Designing a minibinder for an arthropod trans-1,2-dihydrobenzene-1,2-diol dehydrogenase

Target, trans-1,2-dihydrobenzene-1,2-diol dehydrogenase: MATKWGVASAGKISNDFVAAVRGMNSNEHEFVAIAARNLLSAESFASRHHIQKAYGSYEELAVDKEVEVVYIGCINSQYYSLAKLMMENGKHVLLEKPMTLSLKQTKALGEIARKHNRFLMEDSHTRITFEFRNSELSTAAKTFML

Starting binder: SPDERRIARNILRMFKEMVERVRRNRRRGRDDSDETVRLRRILERMYDFLQEQGAYFPIDDDDREFFREVLREMKEVI

Co-folded model of the target and the binder:
């Protein structure tokens, strides 16, 4: 069953990731939505990569029930707030490790990831026990949290 | 949960396919192509993360050896 991806930010980093994954000719990954602050930018990105849904806000992406994992391709101060928004809305986040993310911000994202997975695990337990106990060891590691 | 394990396995296979693509490009003399440079950059950034979190990736014990193999192969091509 394919993993359903959302993409946050329509910049070069996001473009490179989507191009690489789509070039692999795999049925295990499907990009279903792209969001950017500018709807036209999201729509252009969606057209270029054959993505069905384009949003002009990250909040719309965060509440899209089809999206399981979000790739965050932004390189600016929005990185922290986007990761927080997505995880608080039940999304797993994959991101590039930003060189300038502070230790405080890294720890805060780890706490959000832990809190959110306890939320999601009302229906099932294994991910919380397995993933979030493990994620308490390194905040940088939580940036790959599923 | 089965969904979390499915997603984790799919992501590991994604990285392995990127490694195989780099290897194929090298065999074809295309090691400096735009695709190869892009793939290696992605793999390098993800390798550091997975190395730190390898023990905590949500996969079955049966998949731990596959996880280690993928990390080893990523290191070889970056």
């Amino acid at each position: 069953m394919a993993t359903k991806w959302g993409v946050a930010s329509a910049g070069k980093i996001s473009n490179d990731f989507v191009a690489a994954v789509r070039g692999m000719n795999s049925n295990e990954h499907e990009f279903v939505a792209i969001a950017a602050r500018n709807l036209l930018s999201a729509e252009s990105f969606a057209s270029r990569h054959h993505i069905q849904k384009a949003y002009g806000s990250y909040e719309e992406l965060a509440v899209d029930k089809e999206v399981e994992v979000v790739y965050i391709g932004c390189i600016n101060s929005q990185y922290y707030s986007l990761a927080k928004l997505m995880m608080e809305n039940g999304k797993h986040v994959l991101l590039e490790k930003p060189m300038t993310l502070s230790l405080k911000q890294t720890k805060a994202l780890g706490e959000i990831a832990r809190k959110h997975n306890r939320f999601l695990m009302e229906d099932s337990h294994t991910r919380i026990t397995f993933e979030f106990r493990n994620s308490e060891l390194s905040t940088a590691a939580k940036t790959f949290m599923l | 949960s089965p969904d979390e394990r499915r997603i984790a396995r799919n992501i590991l296979r994604m990285f392995k396919e990127m490694v195989e693509r780099v290897r194929r490009n090298r065999r074809r003399g295309r090691d400096d192509s735009d695709e190869t440079v892009r793939l290696r950059r992605i793999l390098e950034r993800m390798y550091d993360f997975l190395q730190e979190q390898g023990a905590y990736f949500p996969i079955d014990d049966d998949d731990r050896e596959f996880f280690r193999e993928v990390l080893r192969e990523m290191k070889e091509v970056i």

All structures and binding outcomes here are computed predictions, not measurements.

The starting binder is our first baseline. Its M14, in helix 1, packs against target F17, V21, M24 and H29, while E52 in helix 2 has no stable partner. Would M14G+E52D be an affinity-maturing change?

Prediction: No, it erodes affinity severely. The model can no longer place the binder with confidence. Glycine removes a hydrophobic side chain and tends to destabilize helices, making M14G the likelier cause, though it is not tested alone.

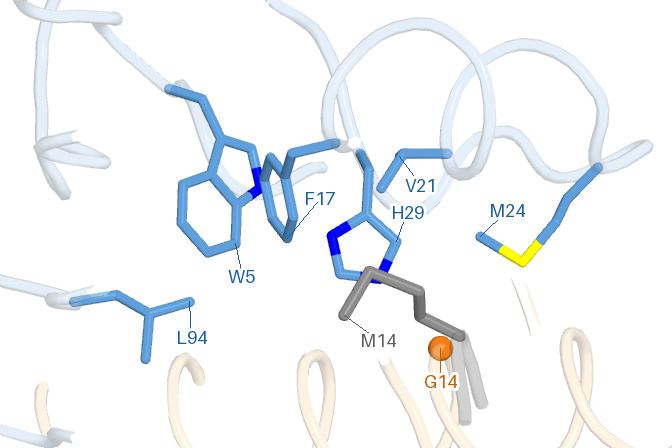
M14G near target F17, V21, M24 and H29, with the old side chain gray, the new one orange and target residues blue. Each close-up shows one of several predicted models, with close polar atoms joined by dashes; the text goes by what most predictions agree on, which may be fewer bonds.

In a binder loop, A55 makes no lasting contact and F57 rests on target L146. Does A55G+F57L give better affinity than the baseline?

Prediction: No, about equal affinity. Neither new residue holds the target, but the binder shifts and its L39 meets target A20. The L146 contact appears dispensable.

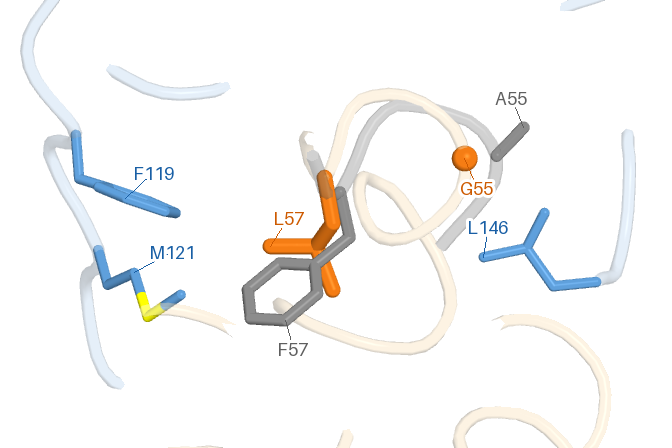
A55G+F57L near target F119, M121 and L146, with the old binder superimposed on the new pose.

The binder's first residue, S1, grazes target S124, and F15 in helix 1 has no regular partner. Does the S1N+F15Y variant lose affinity?

Prediction: No, affinity is preserved. N1 is free, Y15 brushes target L94, and a shift brings binder P58 onto target F132. Trading such marginal contacts probably matters little.

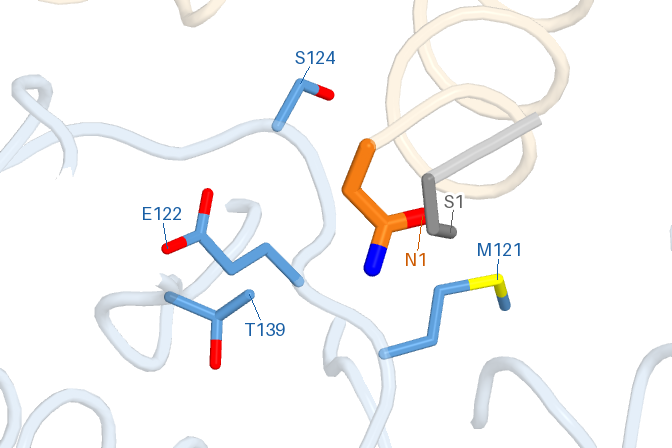
S1N near target M121, E122 and S124.

Neither A8 in helix 1 nor E52 engages the target steadily. Would A8G+E52R be a gain or a loss for binding?

Prediction: Neither one. R52 packs against target S124 and hydrogen-bonds to its backbone, while G8 stays free. As the binder moves, its E4, F49 and Y56 reach target N117, E122 and F130, respectively. These added contacts leave the flat result unexplained.

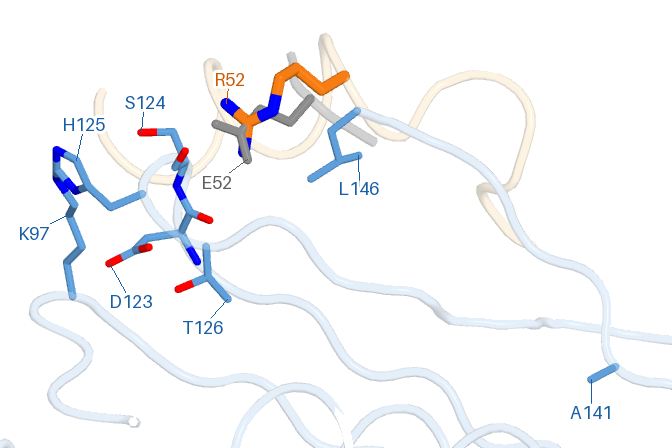
E52R near target K97, D123 and S124.

I11 in helix 1 lies against target W5, and L50 in helix 2 has no stable contact. Does the I11V+L50F variant hold on more tightly?

Prediction: Seemingly not; its grip stays similar. V11 retains W5 and F50 reaches target F130 and F144, but binder I7 slips off target T3 and V69. Gains and losses may cancel.

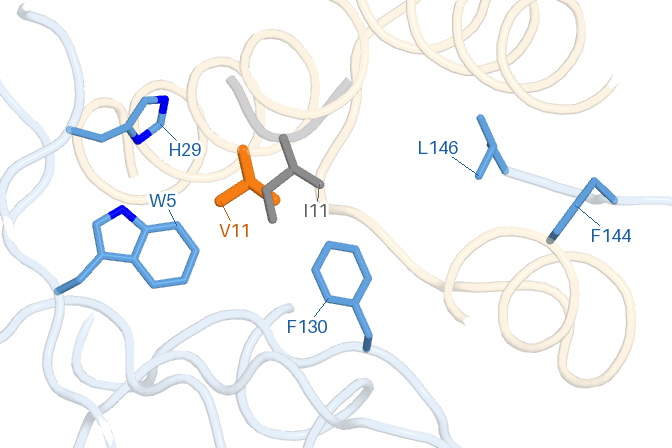
I11V near target W5 and H29.

E17 in helix 1 touches target M24, and M46 in helix 2 touches target L94. Would E17R+M46R mature the binder's affinity?

Prediction: Yes, it matures affinity, and this variant becomes the baseline. In a shifted pose, R17 forms a salt bridge with target E28. R46 keeps L94, hydrogen-bonds to the backbone of target L95 and pairs with target E96. Arginine plausibly suits both sites because its long stem can pack while its positive tip reaches an acid. We cannot divide the credit between the two.

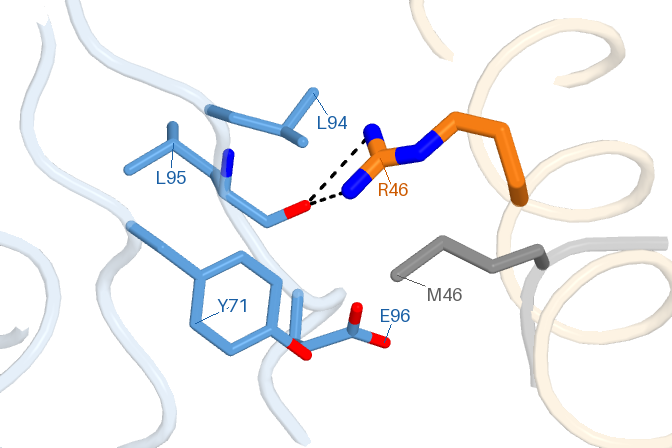
M46R near target L94, L95 and E96.

In helix 1, E4 now packs on target H92, hydrogen-bonds to N117 and forms a salt bridge with R118. Binder F15 rests on target L94. Does E4Q+F15A improve on the baseline's affinity?

Prediction: No, poorer affinity. Q4 packs against target R118 and F119 and bonds to the R118 backbone. A15 loses its contact, and binder R46 loses its bond to target L95. Removing the aromatic ring may be the costlier change.

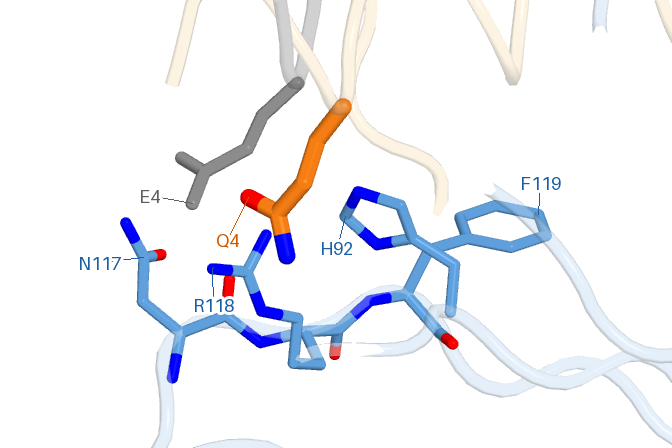
E4Q near target H92, N117, R118 and F119.

In helix 2, L39 grazes target A20 and E52 forms a salt bridge with target K97. Does the L39N+E52Y variant lose affinity?

Prediction: Yes, affinity is lost. N39 still grazes A20, Y52 finds no partner, and binder R38 loses its salt bridge to target D16. Asparagine, polar and unfavorable in helices, may unsettle helix 2.

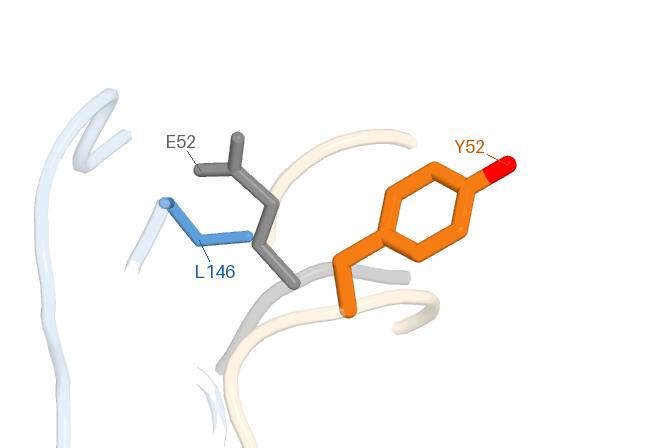
E52Y near target L146, with the old binder superimposed on the new pose.

F49 in helix 2 packs against target L95 and K97, and R64 in helix 3 against target F144. Is F49Y+R64A a gain or a loss for binding?

Prediction: Neither one. The binder shifts and both positions lose their steady contacts, suggesting that neither is essential.

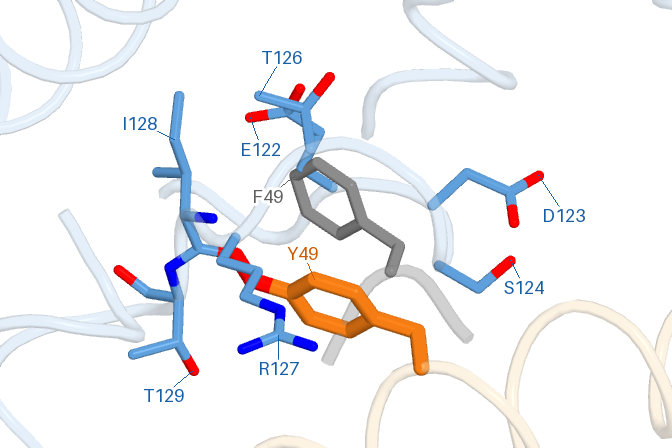
F49Y near target E122, D123 and S124.

Take binder E52, paired with target K97, together with R64, resting on target F144. Does the E52I+R64H variant grip more tightly?

Prediction: Seemingly not; its grip stays similar. In the adjusted pose, I52 skims target L146 and H64 is free. The K97 salt bridge looks expendable, so its loss alone probably does not explain L39N+E52Y.

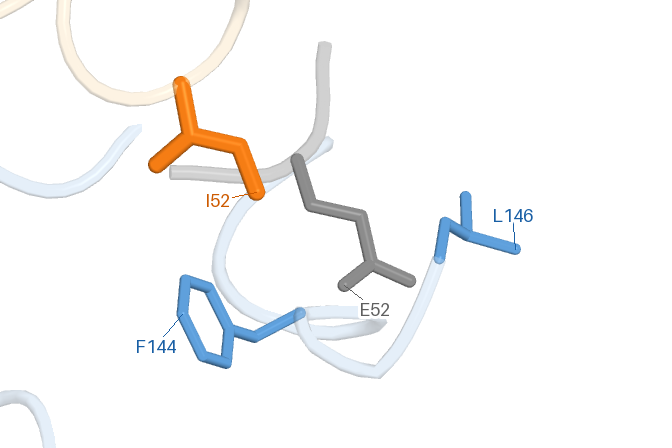
E52I near target F144 and L146, with the old binder superimposed on the new pose.

Binder E4 engages target H92, N117 and R118, while I11 lies on target W5 and F119. Would E4V+I11T count as affinity maturation?

Prediction: No, affinity stays flat. V4 packs against H92 and N117, and T11 keeps F119 but leaves W5. Position 4 apparently manages without its charge, which strengthens the suspicion of F15A in the earlier pair.

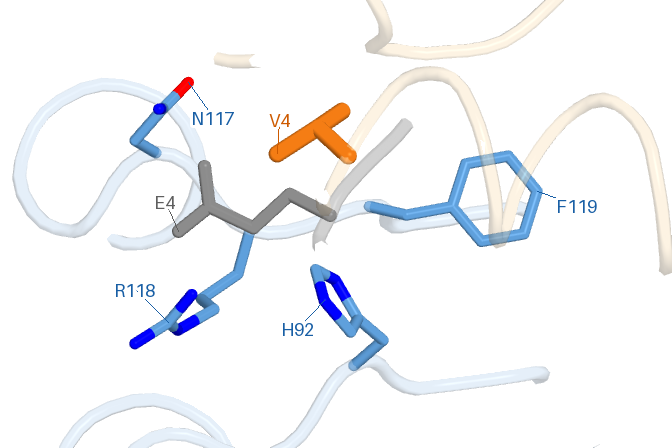
E4V near target H92, N117 and R118.

In helix 2, E35 lightly touches target G23, and I42 skims target D16, F17 and A20. Does E35D+I42L give better affinity than the baseline?

Prediction: No, poorer affinity. D35 loses contact and L42 only brushes target A20 and E96. Binder M14, R21 and R38 come off target W5, M24 and A20, respectively. Even conservative changes may alter how the helices sit.

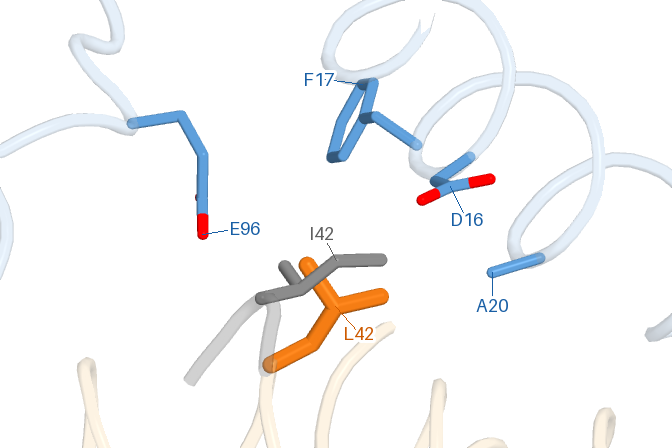
I42L near target D16, F17, A20 and E96.

Binder E52 pairs with target K97. Y56, in the loop, packs on target G110 and E131, and its backbone hydrogen-bonds to L120 and E131. Does the E52D+Y56R variant lose affinity?

Prediction: No, it gains affinity and becomes the baseline. D52 has no stable partner and R56 merely grazes target N134, so local contacts do not explain the gain. The shifted pose may: binder S1 meets target N117, while binder D3 hydrogen-bonds to target H92 and forms a salt bridge with R118.

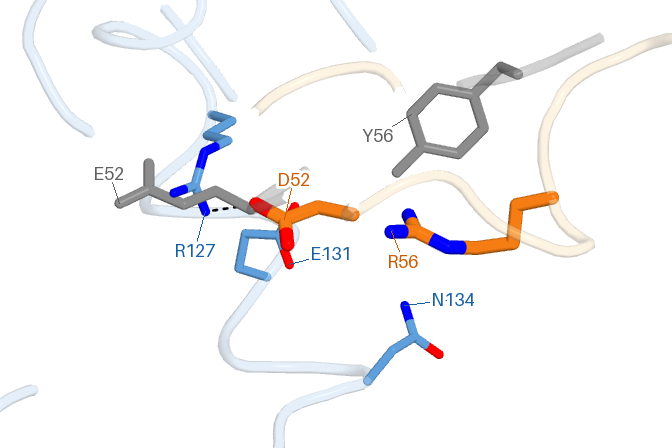
E52D+Y56R near target R127, E131 and N134, with the old binder superimposed on the new pose.

Binder D52 is unengaged, and F57 now packs against target F119 and M121. Would D52E+F57L be a gain or a loss for binding?

Prediction: A loss. E52 is also unengaged, L57 only skims target M121 and F132, and the new contacts of binder S1 and D3 disappear. F57L was tolerated earlier, but the ring may matter more now that it occupies this hydrophobic patch.

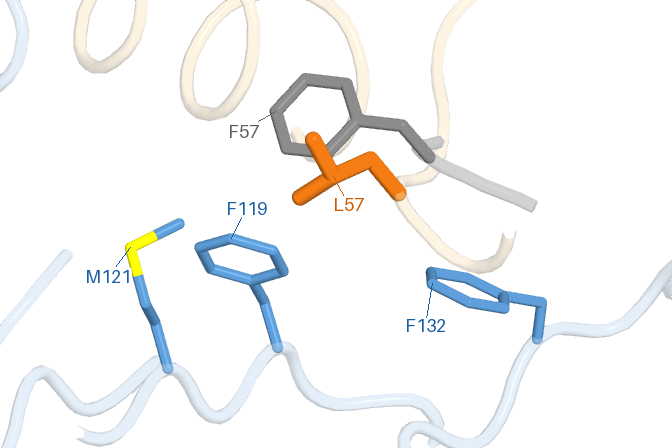
F57L near target F119, M121 and F132.

Binder F15 now rests on target M121, while D52 has no regular partner. Does the F15L+D52Q variant hold the target more tightly?

Prediction: Seemingly not; its grip loosens. L15 loses M121, Q52 brushes target F132, and binder S1 leaves target N117. Variants with alanine or leucine at 15 fall back while the one with tyrosine holds level, hinting at a preference for an aromatic ring.

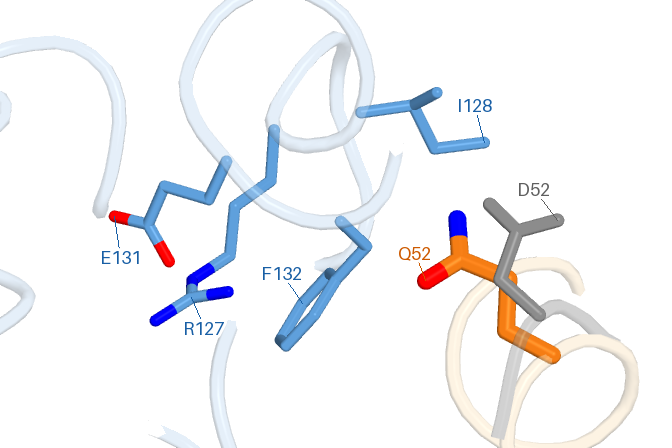
D52Q near target R127, E131 and F132.

Binder E4 packs against target R118 and F119, and R56 just reaches target N134. Would E4R+R56N be an affinity-maturing change?

Prediction: Yes, it matures affinity, giving a new baseline. R4 keeps the same partners and N56 makes no steady contact. Elsewhere, binder I7 gains target E68 and binder I42 gains target F17. Better seating of the helices may help, but the changed residues' own contacts offer no explanation.

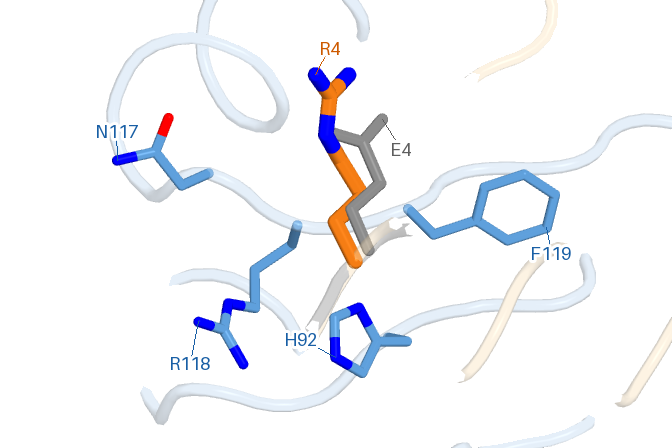
E4R near target R118 and F119.

In helix 1, N10 hydrogen-bonds to target T3, and M14 packs against target W5, F17 and H29. Does N10S+M14L give better affinity than the baseline?

Prediction: No, about equal affinity. S10 keeps the T3 bond and adds a backbone bond to H29, while L14 packs on target V21 and H29. Unlike glycine, leucine probably supplies enough hydrophobic bulk here.

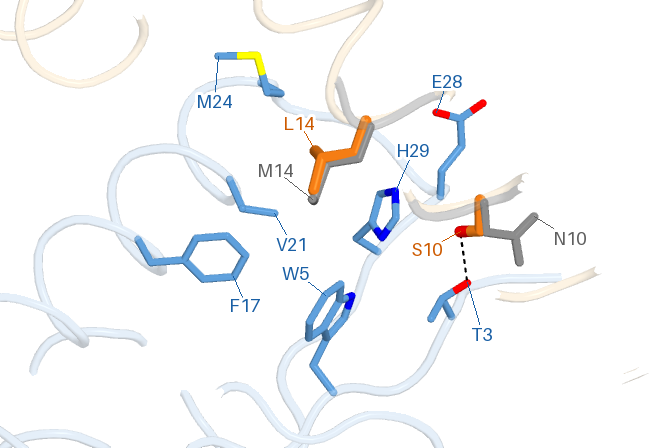
N10S+M14L near target T3, W5, V21 and H29.

Binder A8 sits against target F119, and N56 has no lasting contact. Does the A8F+N56R variant lose affinity?

Prediction: Yes, a great deal of affinity is lost. R56 forms a salt bridge with target E136, but F8 only grazes target L146, and binder S1 and D3 lose their partners as the pose moves. An earlier baseline carried R56, so the likelier cause is a bulky F8 crowding F119.

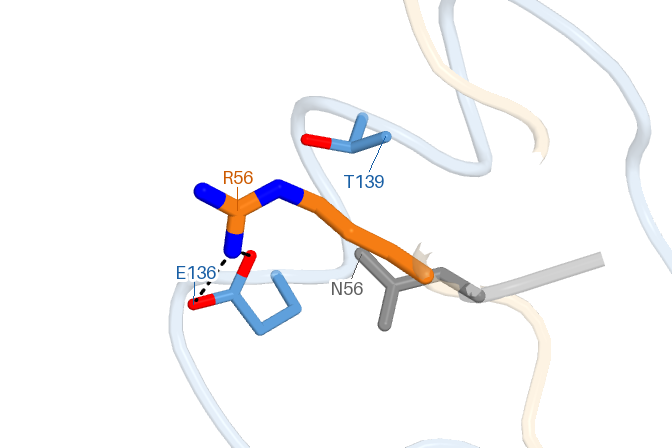
N56R near target E136 and T139, with the old binder superimposed on the new pose.

The best design carries E4R+E17R+M46R+E52D+Y56N. It has a confidently modelled interface and is predicted to bind far better than the starting binder.

Final binder: SPDRRRIARNILRMFKRMVERVRRNRRRGRDDSDETVRLRRILERRYDFLQDQGANFPIDDDDREFFREVLREMKEVI

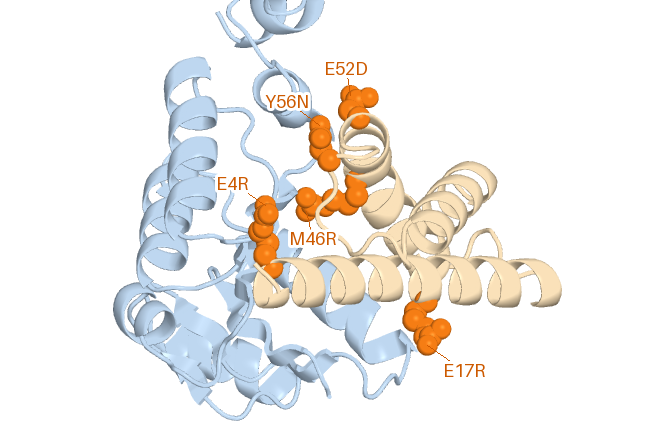
The final complex, with the target pale blue, the binder pale orange and side chains that differ from the start as orange spheres.

What does this target want? The predictions favor a hydrophobic face on helix 1, with binder I7, A8, I11, M14 and F15 covering target W5, F17, V69, F119 and M121, joined by F57 from the loop. They favor a small residue at 8, methionine or leucine at 14, and aromatic rings at 15 and 57. Position 11 tolerates valine or threonine.

Around that face, they favor complementary charges: binder R17 with target E28, binder R46 with target E96 and the nearby backbone, and binder D3 with target R118. Binder D52 also reaches target R127 in the final model. Positions 4, 49 and 64 appear more forgiving.

Since every change came in a pair, these assignments remain inferences. The predictions argue against glycine at 14, bulk at 8, removing the rings at 15 or 57, and disturbing the helix 2 stretch from 35 to 42 that faces target D16, F17 and A20.